The target is a thiol-disulfide isomerase or thioredoxin from Natronoarchaeaceae.

Target sequence: MTVTLKDFYADWCGPCKTQDPILEEIEEEWEDRFDLEKVNVDEQQDIANEYQVRSLPTLIVENEDGIVERFVGVTQREDIEDALESAGA

Starting nanobody, numbered sequentially along the chain: EVQLVESGGGLVQAGGSLGLSCSASGLIFPPIIMGWYRQAPGKQREFVARIKIDGGTEYADTVKGRFTISRDNAKNTVYLQMNSLKPEDTAVYYCSSIDWDMAMYWGQGTLVTVSS

All structures and effects described here are computed, not measured by experiment.

Does a variant with isoleucine in place of the binder's Arg50 bind better or worse than the starting sequence?

Prediction: Far worse. Arg50, in CDR2, lies against the target's Trp12 and forms a salt bridge with its Asp42. Isoleucine is shorter and uncharged, so it cannot keep that bridge, which may be why no reliable complex emerges.

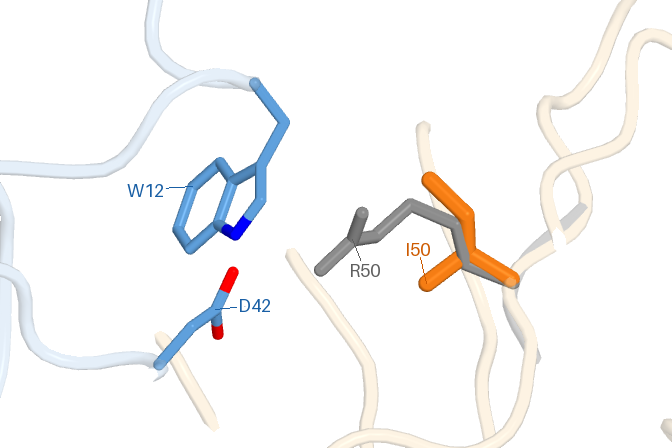
Isoleucine in place of Arg50 near target Trp12 and Asp42, with the old side chain gray, the new one orange and the target blue. The close-ups each come from a single predicted structure, whose polar contacts are dashed; only those that persist from model to model count as bonds in the text.

What would you anticipate from alanine in place of the binder's Met102?

Prediction: A steep decline, with no dependable binding geometry. This CDR3 methionine touches the target's Trp12 and Pro15 and makes a backbone hydrogen bond with its Leu56. Alanine retains the backbone groups, so the missing nonpolar side chain is the likely cause.

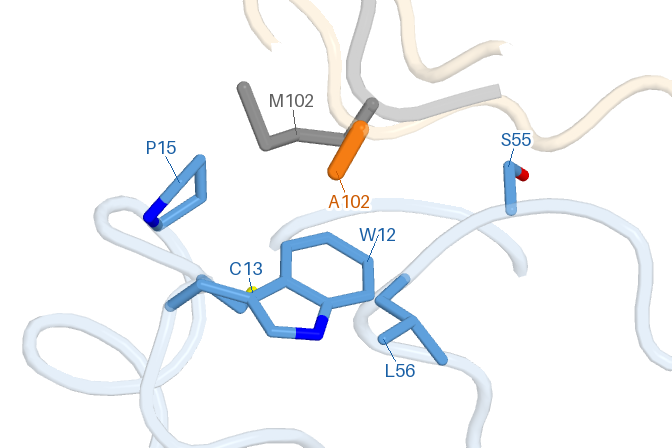
Alanine in place of Met102, with target Trp12, Pro15 and Leu56.

Is valine in place of the binder's Ile98 worth synthesizing for tighter binding?

Prediction: Yes, likely worth it. Both residues rest against the target's Trp12, and the binder's Met102 now also packs against target Leu56. One carbon fewer may let CDR3 settle closer. This variant becomes the parent sequence, on which further mutations are made.

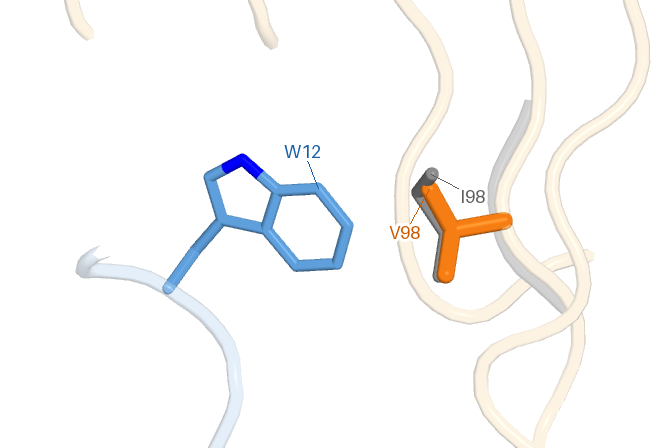
Valine in place of Ile98, with target Trp12.

Methionine in place of the binder's Ile33, with isoleucine in place of Val98, would impair recognition. True?

Prediction: True, and severely. Both positions still touch the target's Trp12, but the binder's Arg50 no longer does. The longer side chains may crowd the space around that ring. The parent sequence stands.

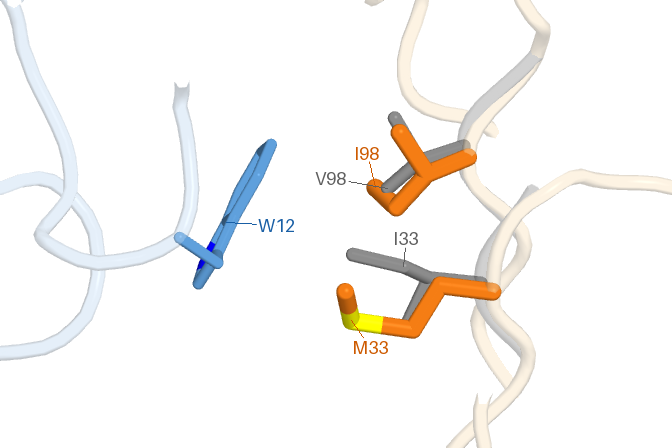
Methionine at 33 and isoleucine at 98, with target Trp12.

Is glutamine in place of the binder's Arg50, with glycine in place of Ala103, likely to strengthen binding?

Prediction: No, it probably weakens it, and the binder docks differently. Neutral glutamine keeps neither the salt bridge to target Asp42 nor the contact with Trp12. Position 103 goes from grazing the target's Arg54 and Ser55 to grazing Leu56 and Gly73. Either mutation could drive the shift.

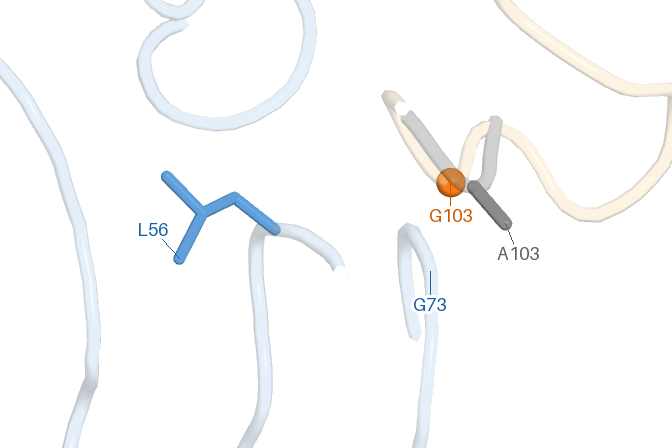
Glycine in place of Ala103, with target Leu56 and Gly73.

Which label fits tyrosine in place of the binder's Val98, with tryptophan in place of Ala103: beneficial, detrimental or neutral?

Prediction: Strongly detrimental, with no credible complex. Val98 sits against the target's Trp12, while Ala103 just reaches its Arg54 and Ser55. Large rings may not fit in the space these small residues occupy, though the two effects cannot be separated.

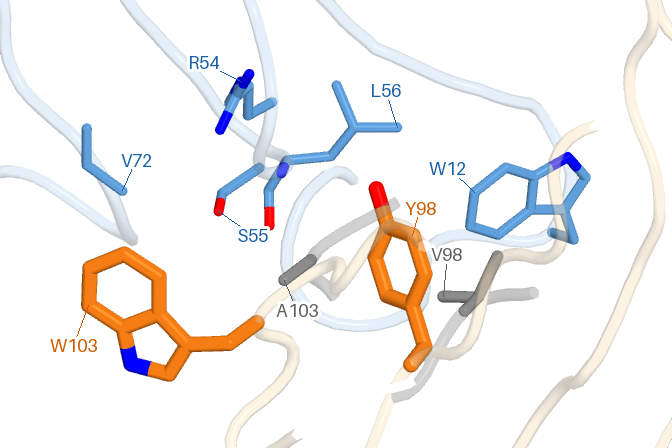
Tyrosine at 98 and tryptophan at 103, with target Trp12, Arg54 and Ser55.

With isoleucine in place of Met102 and glutamine in place of Met104, does the binder do better or worse than the parent sequence?

Prediction: Much worse; it finds no convincing position. Together the methionines cover the target's Trp12, Cys13, Pro15 and residues 53 to 56, with backbone hydrogen bonds to Leu56 and Arg54. A branched residue and a polar one probably follow this surface less well than two flexible, nonpolar chains.

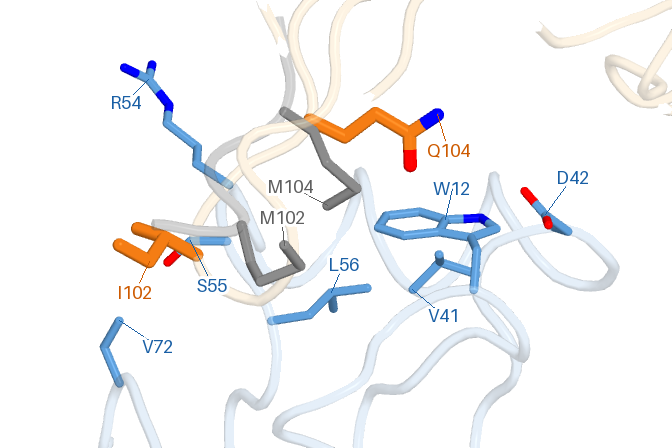
Isoleucine at 102 and glutamine at 104, with target Trp12, Arg54 and Leu56.

If you tried phenylalanine in place of the binder's Lys52 and valine in place of Ala103, what would you expect?

Prediction: An improvement. Lys52 has no lasting contact, whereas phenylalanine packs against the target's Trp12, a natural partner for an aromatic ring. Valine turns alanine's glancing touch into packing against target Ser55. Either or both may help, and both join the parent sequence.

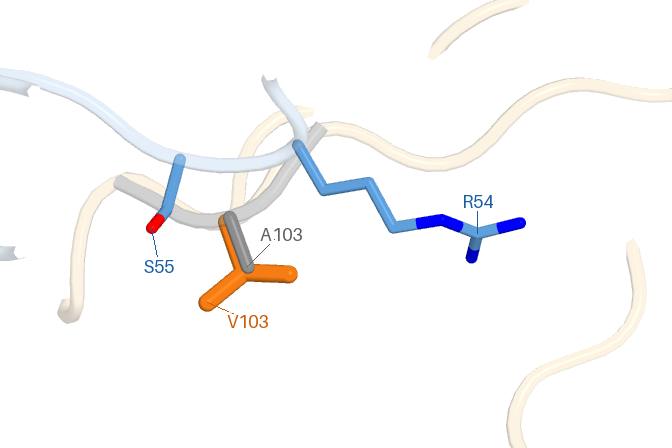
Valine in place of Ala103, with target Arg54 and Ser55.

Is a binder with valine in place of Ile33 and tyrosine in place of Arg50 worth making?

Prediction: No, it probably binds far worse. Both new residues still meet the target's Trp12, but tyrosine forms no salt bridge with Asp42. Covering the tryptophan seems insufficient without the charge, although the smaller residue at 33 may contribute.

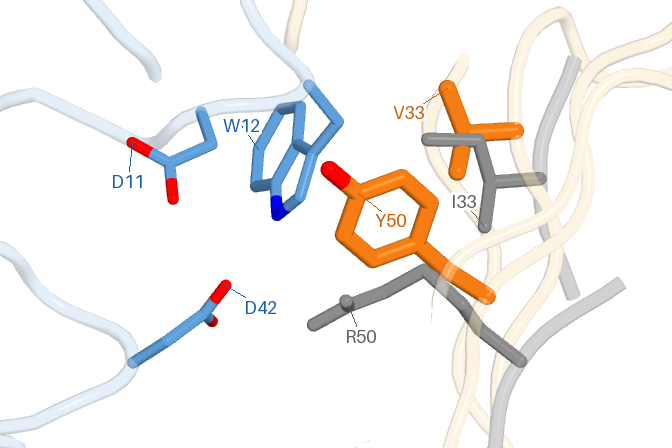
Valine at 33 and tyrosine at 50, with target Asp11, Trp12 and Asp42.

True or false: tyrosine in place of the binder's Arg50, with glutamine in place of Phe52, would impair recognition?

Prediction: True, badly enough that the placement becomes uncertain. The pair removes both the charge facing the target's Asp42 and the phenyl ring lying on its Trp12, and each loss plausibly matters.

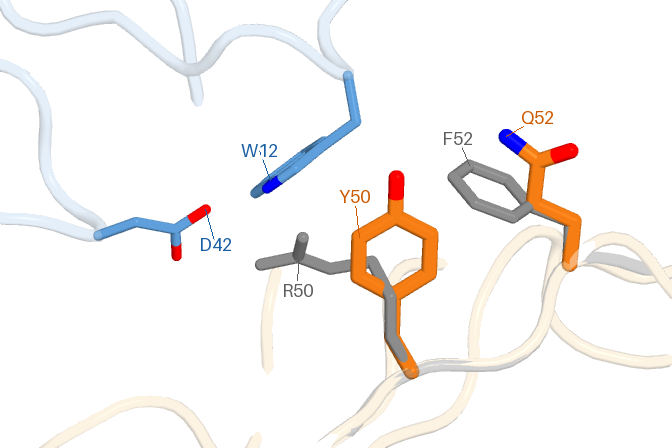
Tyrosine at 50 and glutamine at 52, with target Trp12 and Asp42.

Is tryptophan in place of the binder's Phe52 likely to strengthen binding?

Prediction: No, it is probably neutral. Tryptophan packs against the target's Trp12 as phenylalanine does, so the larger ring apparently fits without adding anything. The parent sequence keeps Phe52.

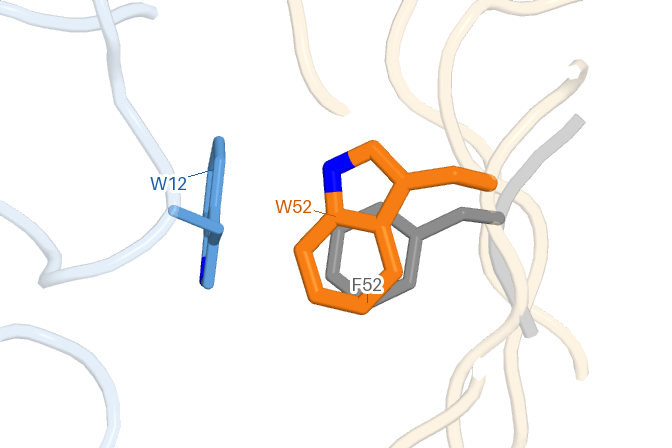
Tryptophan in place of Phe52, with target Trp12.

Is tyrosine in place of the binder's Ile33, with glutamate in place of Arg50, beneficial, detrimental or neutral?

Prediction: Highly detrimental, with no trustworthy arrangement of the two proteins. Glutamate would face the target's Asp42 with a like charge, presumably trading attraction for repulsion. Tyrosine also adds bulk where isoleucine fits against target Trp12.

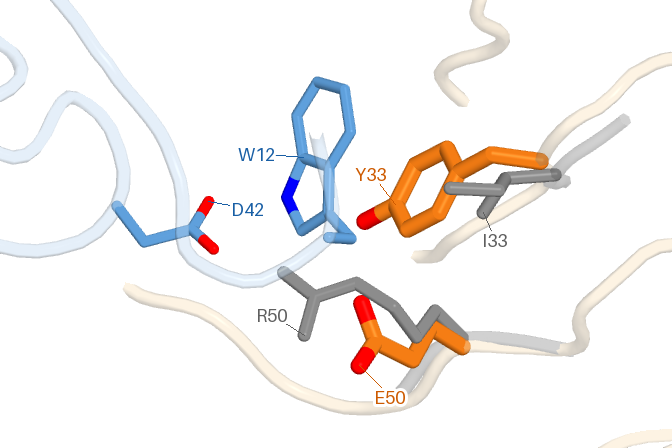
Tyrosine at 33 and glutamate at 50, with target Trp12 and Asp42.

How does a variant with methionine in place of the binder's Phe52 and isoleucine in place of Val103 compare with the parent sequence?

Prediction: It binds less well. Methionine does not hold phenylalanine's contact with the target's Trp12, and isoleucine only brushes its Arg54 and Ser55, whereas valine packs against Ser55. The binder's Met102 also loses touch with Trp12. Nonpolar character alone seems insufficient; shape appears to count too.

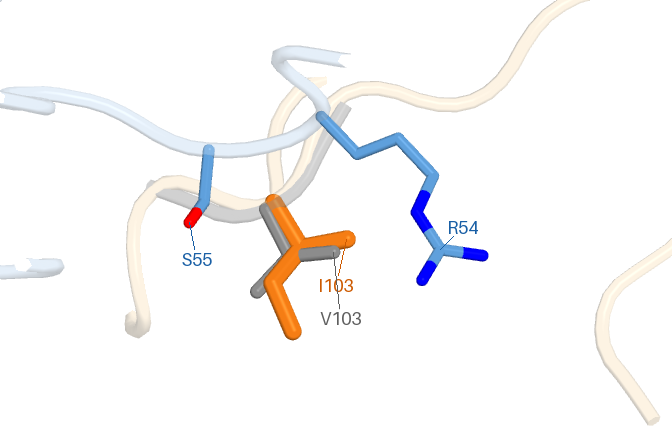
Isoleucine in place of Val103, with target Arg54 and Ser55.

What outcome would you anticipate from threonine in place of the binder's Ile33 and histidine in place of Val98?

Prediction: A sharp decline, leaving no well-defined complex. Both original residues press hydrocarbon against the target's Trp12. More polar replacements, one smaller and one larger, probably suit that ring poorly.

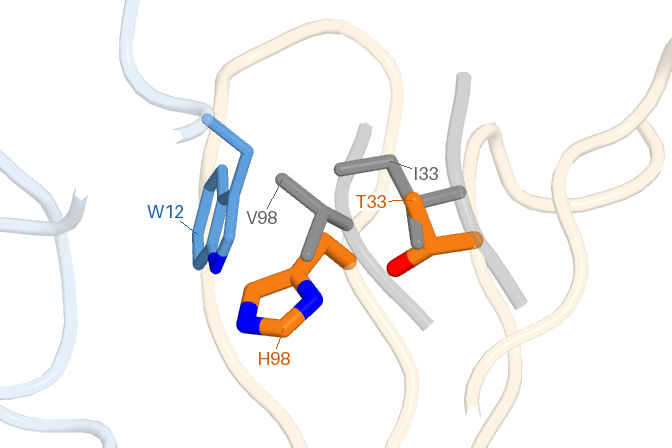
Threonine at 33 and histidine at 98, with target Trp12.

If the goal is tighter binding, is asparagine in place of the binder's Asp99 worth synthesizing?

Prediction: No, it probably binds much worse. Neither residue makes a persistent contact with the target, so the contacts do not explain this. Aspartate might support the shape of CDR3, but that is conjecture.

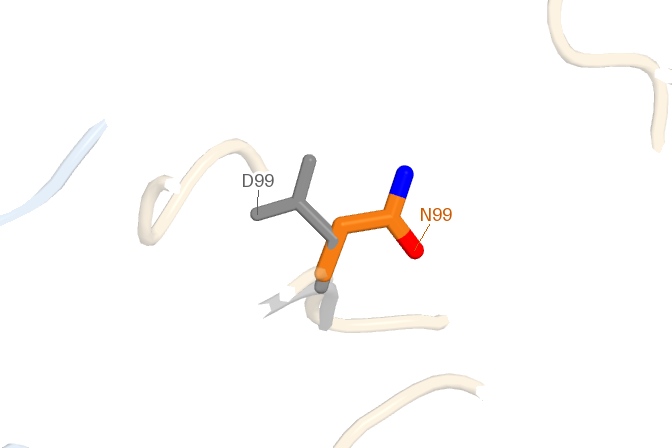
Asparagine in place of Asp99, with no target residue close enough to be drawn.

Valine in place of the binder's Met102, with leucine in place of Met104, would impair recognition. Is that so?

Prediction: Yes, recognition suffers. Both backbone hydrogen bonds survive, but Val102 does not reach the target's Trp12. Leu104 keeps target Trp12 and Leu56 while exchanging packing on Arg54 for Ser55. Methionine's reach seems useful even when the backbone pairing holds.

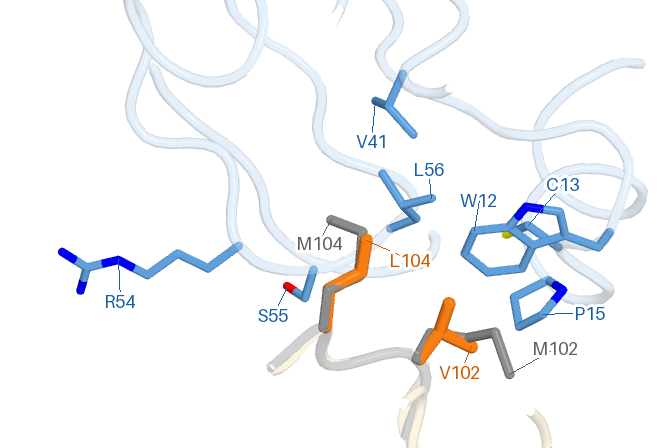
Valine at 102 and leucine at 104, with target Trp12, Arg54, Ser55 and Leu56.

Is histidine in place of the binder's Met102 likely to strengthen binding?

Prediction: No, it probably weakens it greatly. Histidine keeps the backbone hydrogen bond to the target's Leu56 and the contact with Pro15, but loses packing against Trp12, Cys13 and Leu56. A rigid, polar ring appears ill suited to this nonpolar patch.

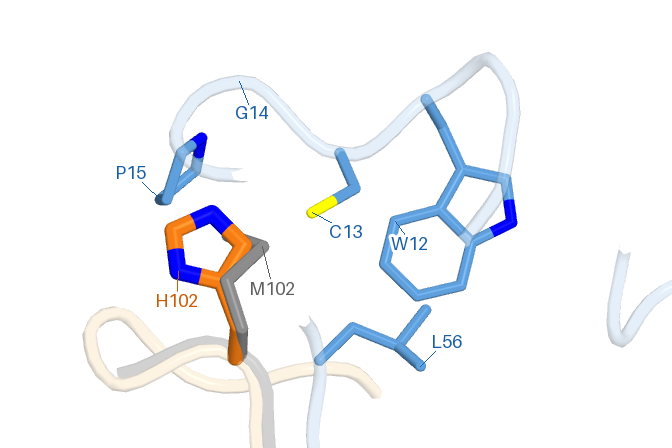
Histidine in place of Met102, with target Trp12, Cys13, Pro15 and Leu56.

How would you label phenylalanine in place of the binder's Ile32, with aspartate in place of Trp100: beneficial, detrimental or neutral?

Prediction: Beneficial. Neither original residue engages the target consistently. Phe32, in CDR1, only skims target Trp12, and Asp100, in CDR3, makes no stable contact, so the contacts say little about the gain or which mutation supplies it. Both enter the parent sequence.

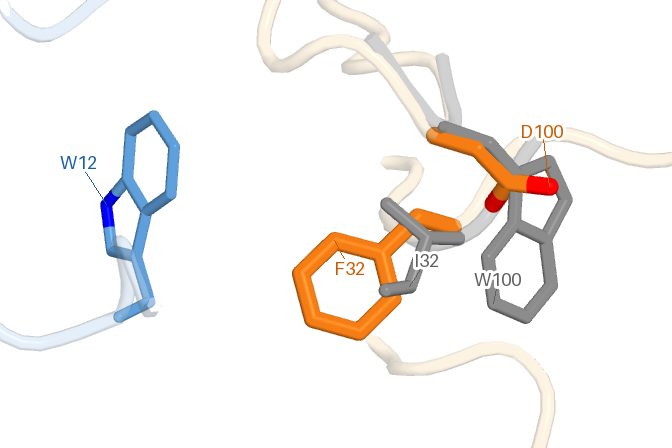
Phenylalanine at 32 and aspartate at 100, with target Trp12.

Does a binder with valine in place of Ile33 and glutamate in place of Val98 bind better or worse than the parent sequence?

Prediction: Far worse, and in a different orientation. Both positions lose the target's Trp12, and Glu98 merely grazes its Pro15. Burying a negative charge against the tryptophan is probably costly, and the shorter residue at 33 may loosen the fit further.

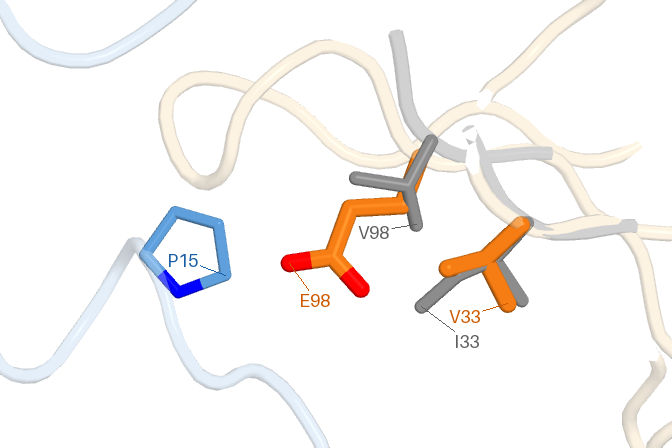
Valine at 33 and glutamate at 98, with target Pro15.

The best design overall carries Phe32, Phe52, Val98, Asp100 and Val103. It is predicted to bind far better than the starting nanobody, with a confidently modelled interface.

Final sequence: EVQLVESGGGLVQAGGSLGLSCSASGLIFPPFIMGWYRQAPGKQREFVARIFIDGGTEYADTVKGRFTISRDNAKNTVYLQMNSLKPEDTAVYYCSSVDDDMVMYWGQGTLVTVSS

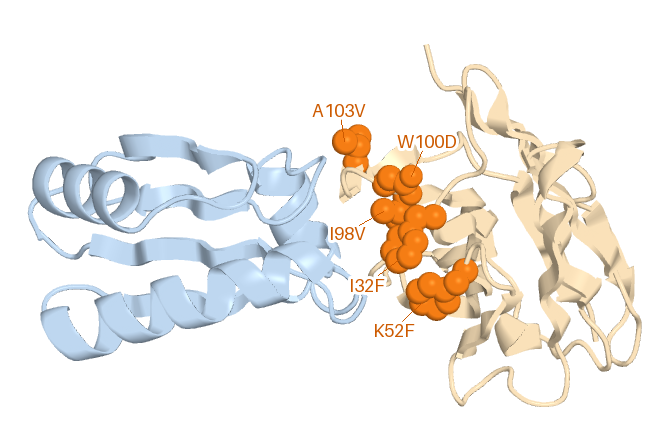
The final complex, with the target pale blue, the binder pale orange and side chains that differ from the start as orange spheres.

What does this target want from a binder?

The predictions favor surrounding its Trp12 with well-fitted side chains: isoleucine at binder position 33, a compact valine at 98, and phenylalanine or tryptophan at 52. They favor arginine at 50, which both touches that ring and pairs with target Asp42. In CDR3, they favor methionines at 102 and 104, which spread over the nonpolar surface while their backbones bond to target Leu56 and Arg54, with valine at 103 against target Ser55. The binder's framework residues Tyr37, Gln44, Arg45 and Trp106 meet the target's Asp42, Gln45 and Asp46, though their importance is untested.

The predictions argue against removing the charge at 50, replacing Met102 with a short or polar residue, and putting bulky or polar groups at 33 or 98, although much of this evidence comes from paired mutations. They also favor keeping Asp99, a reminder that a residue can matter without touching the target.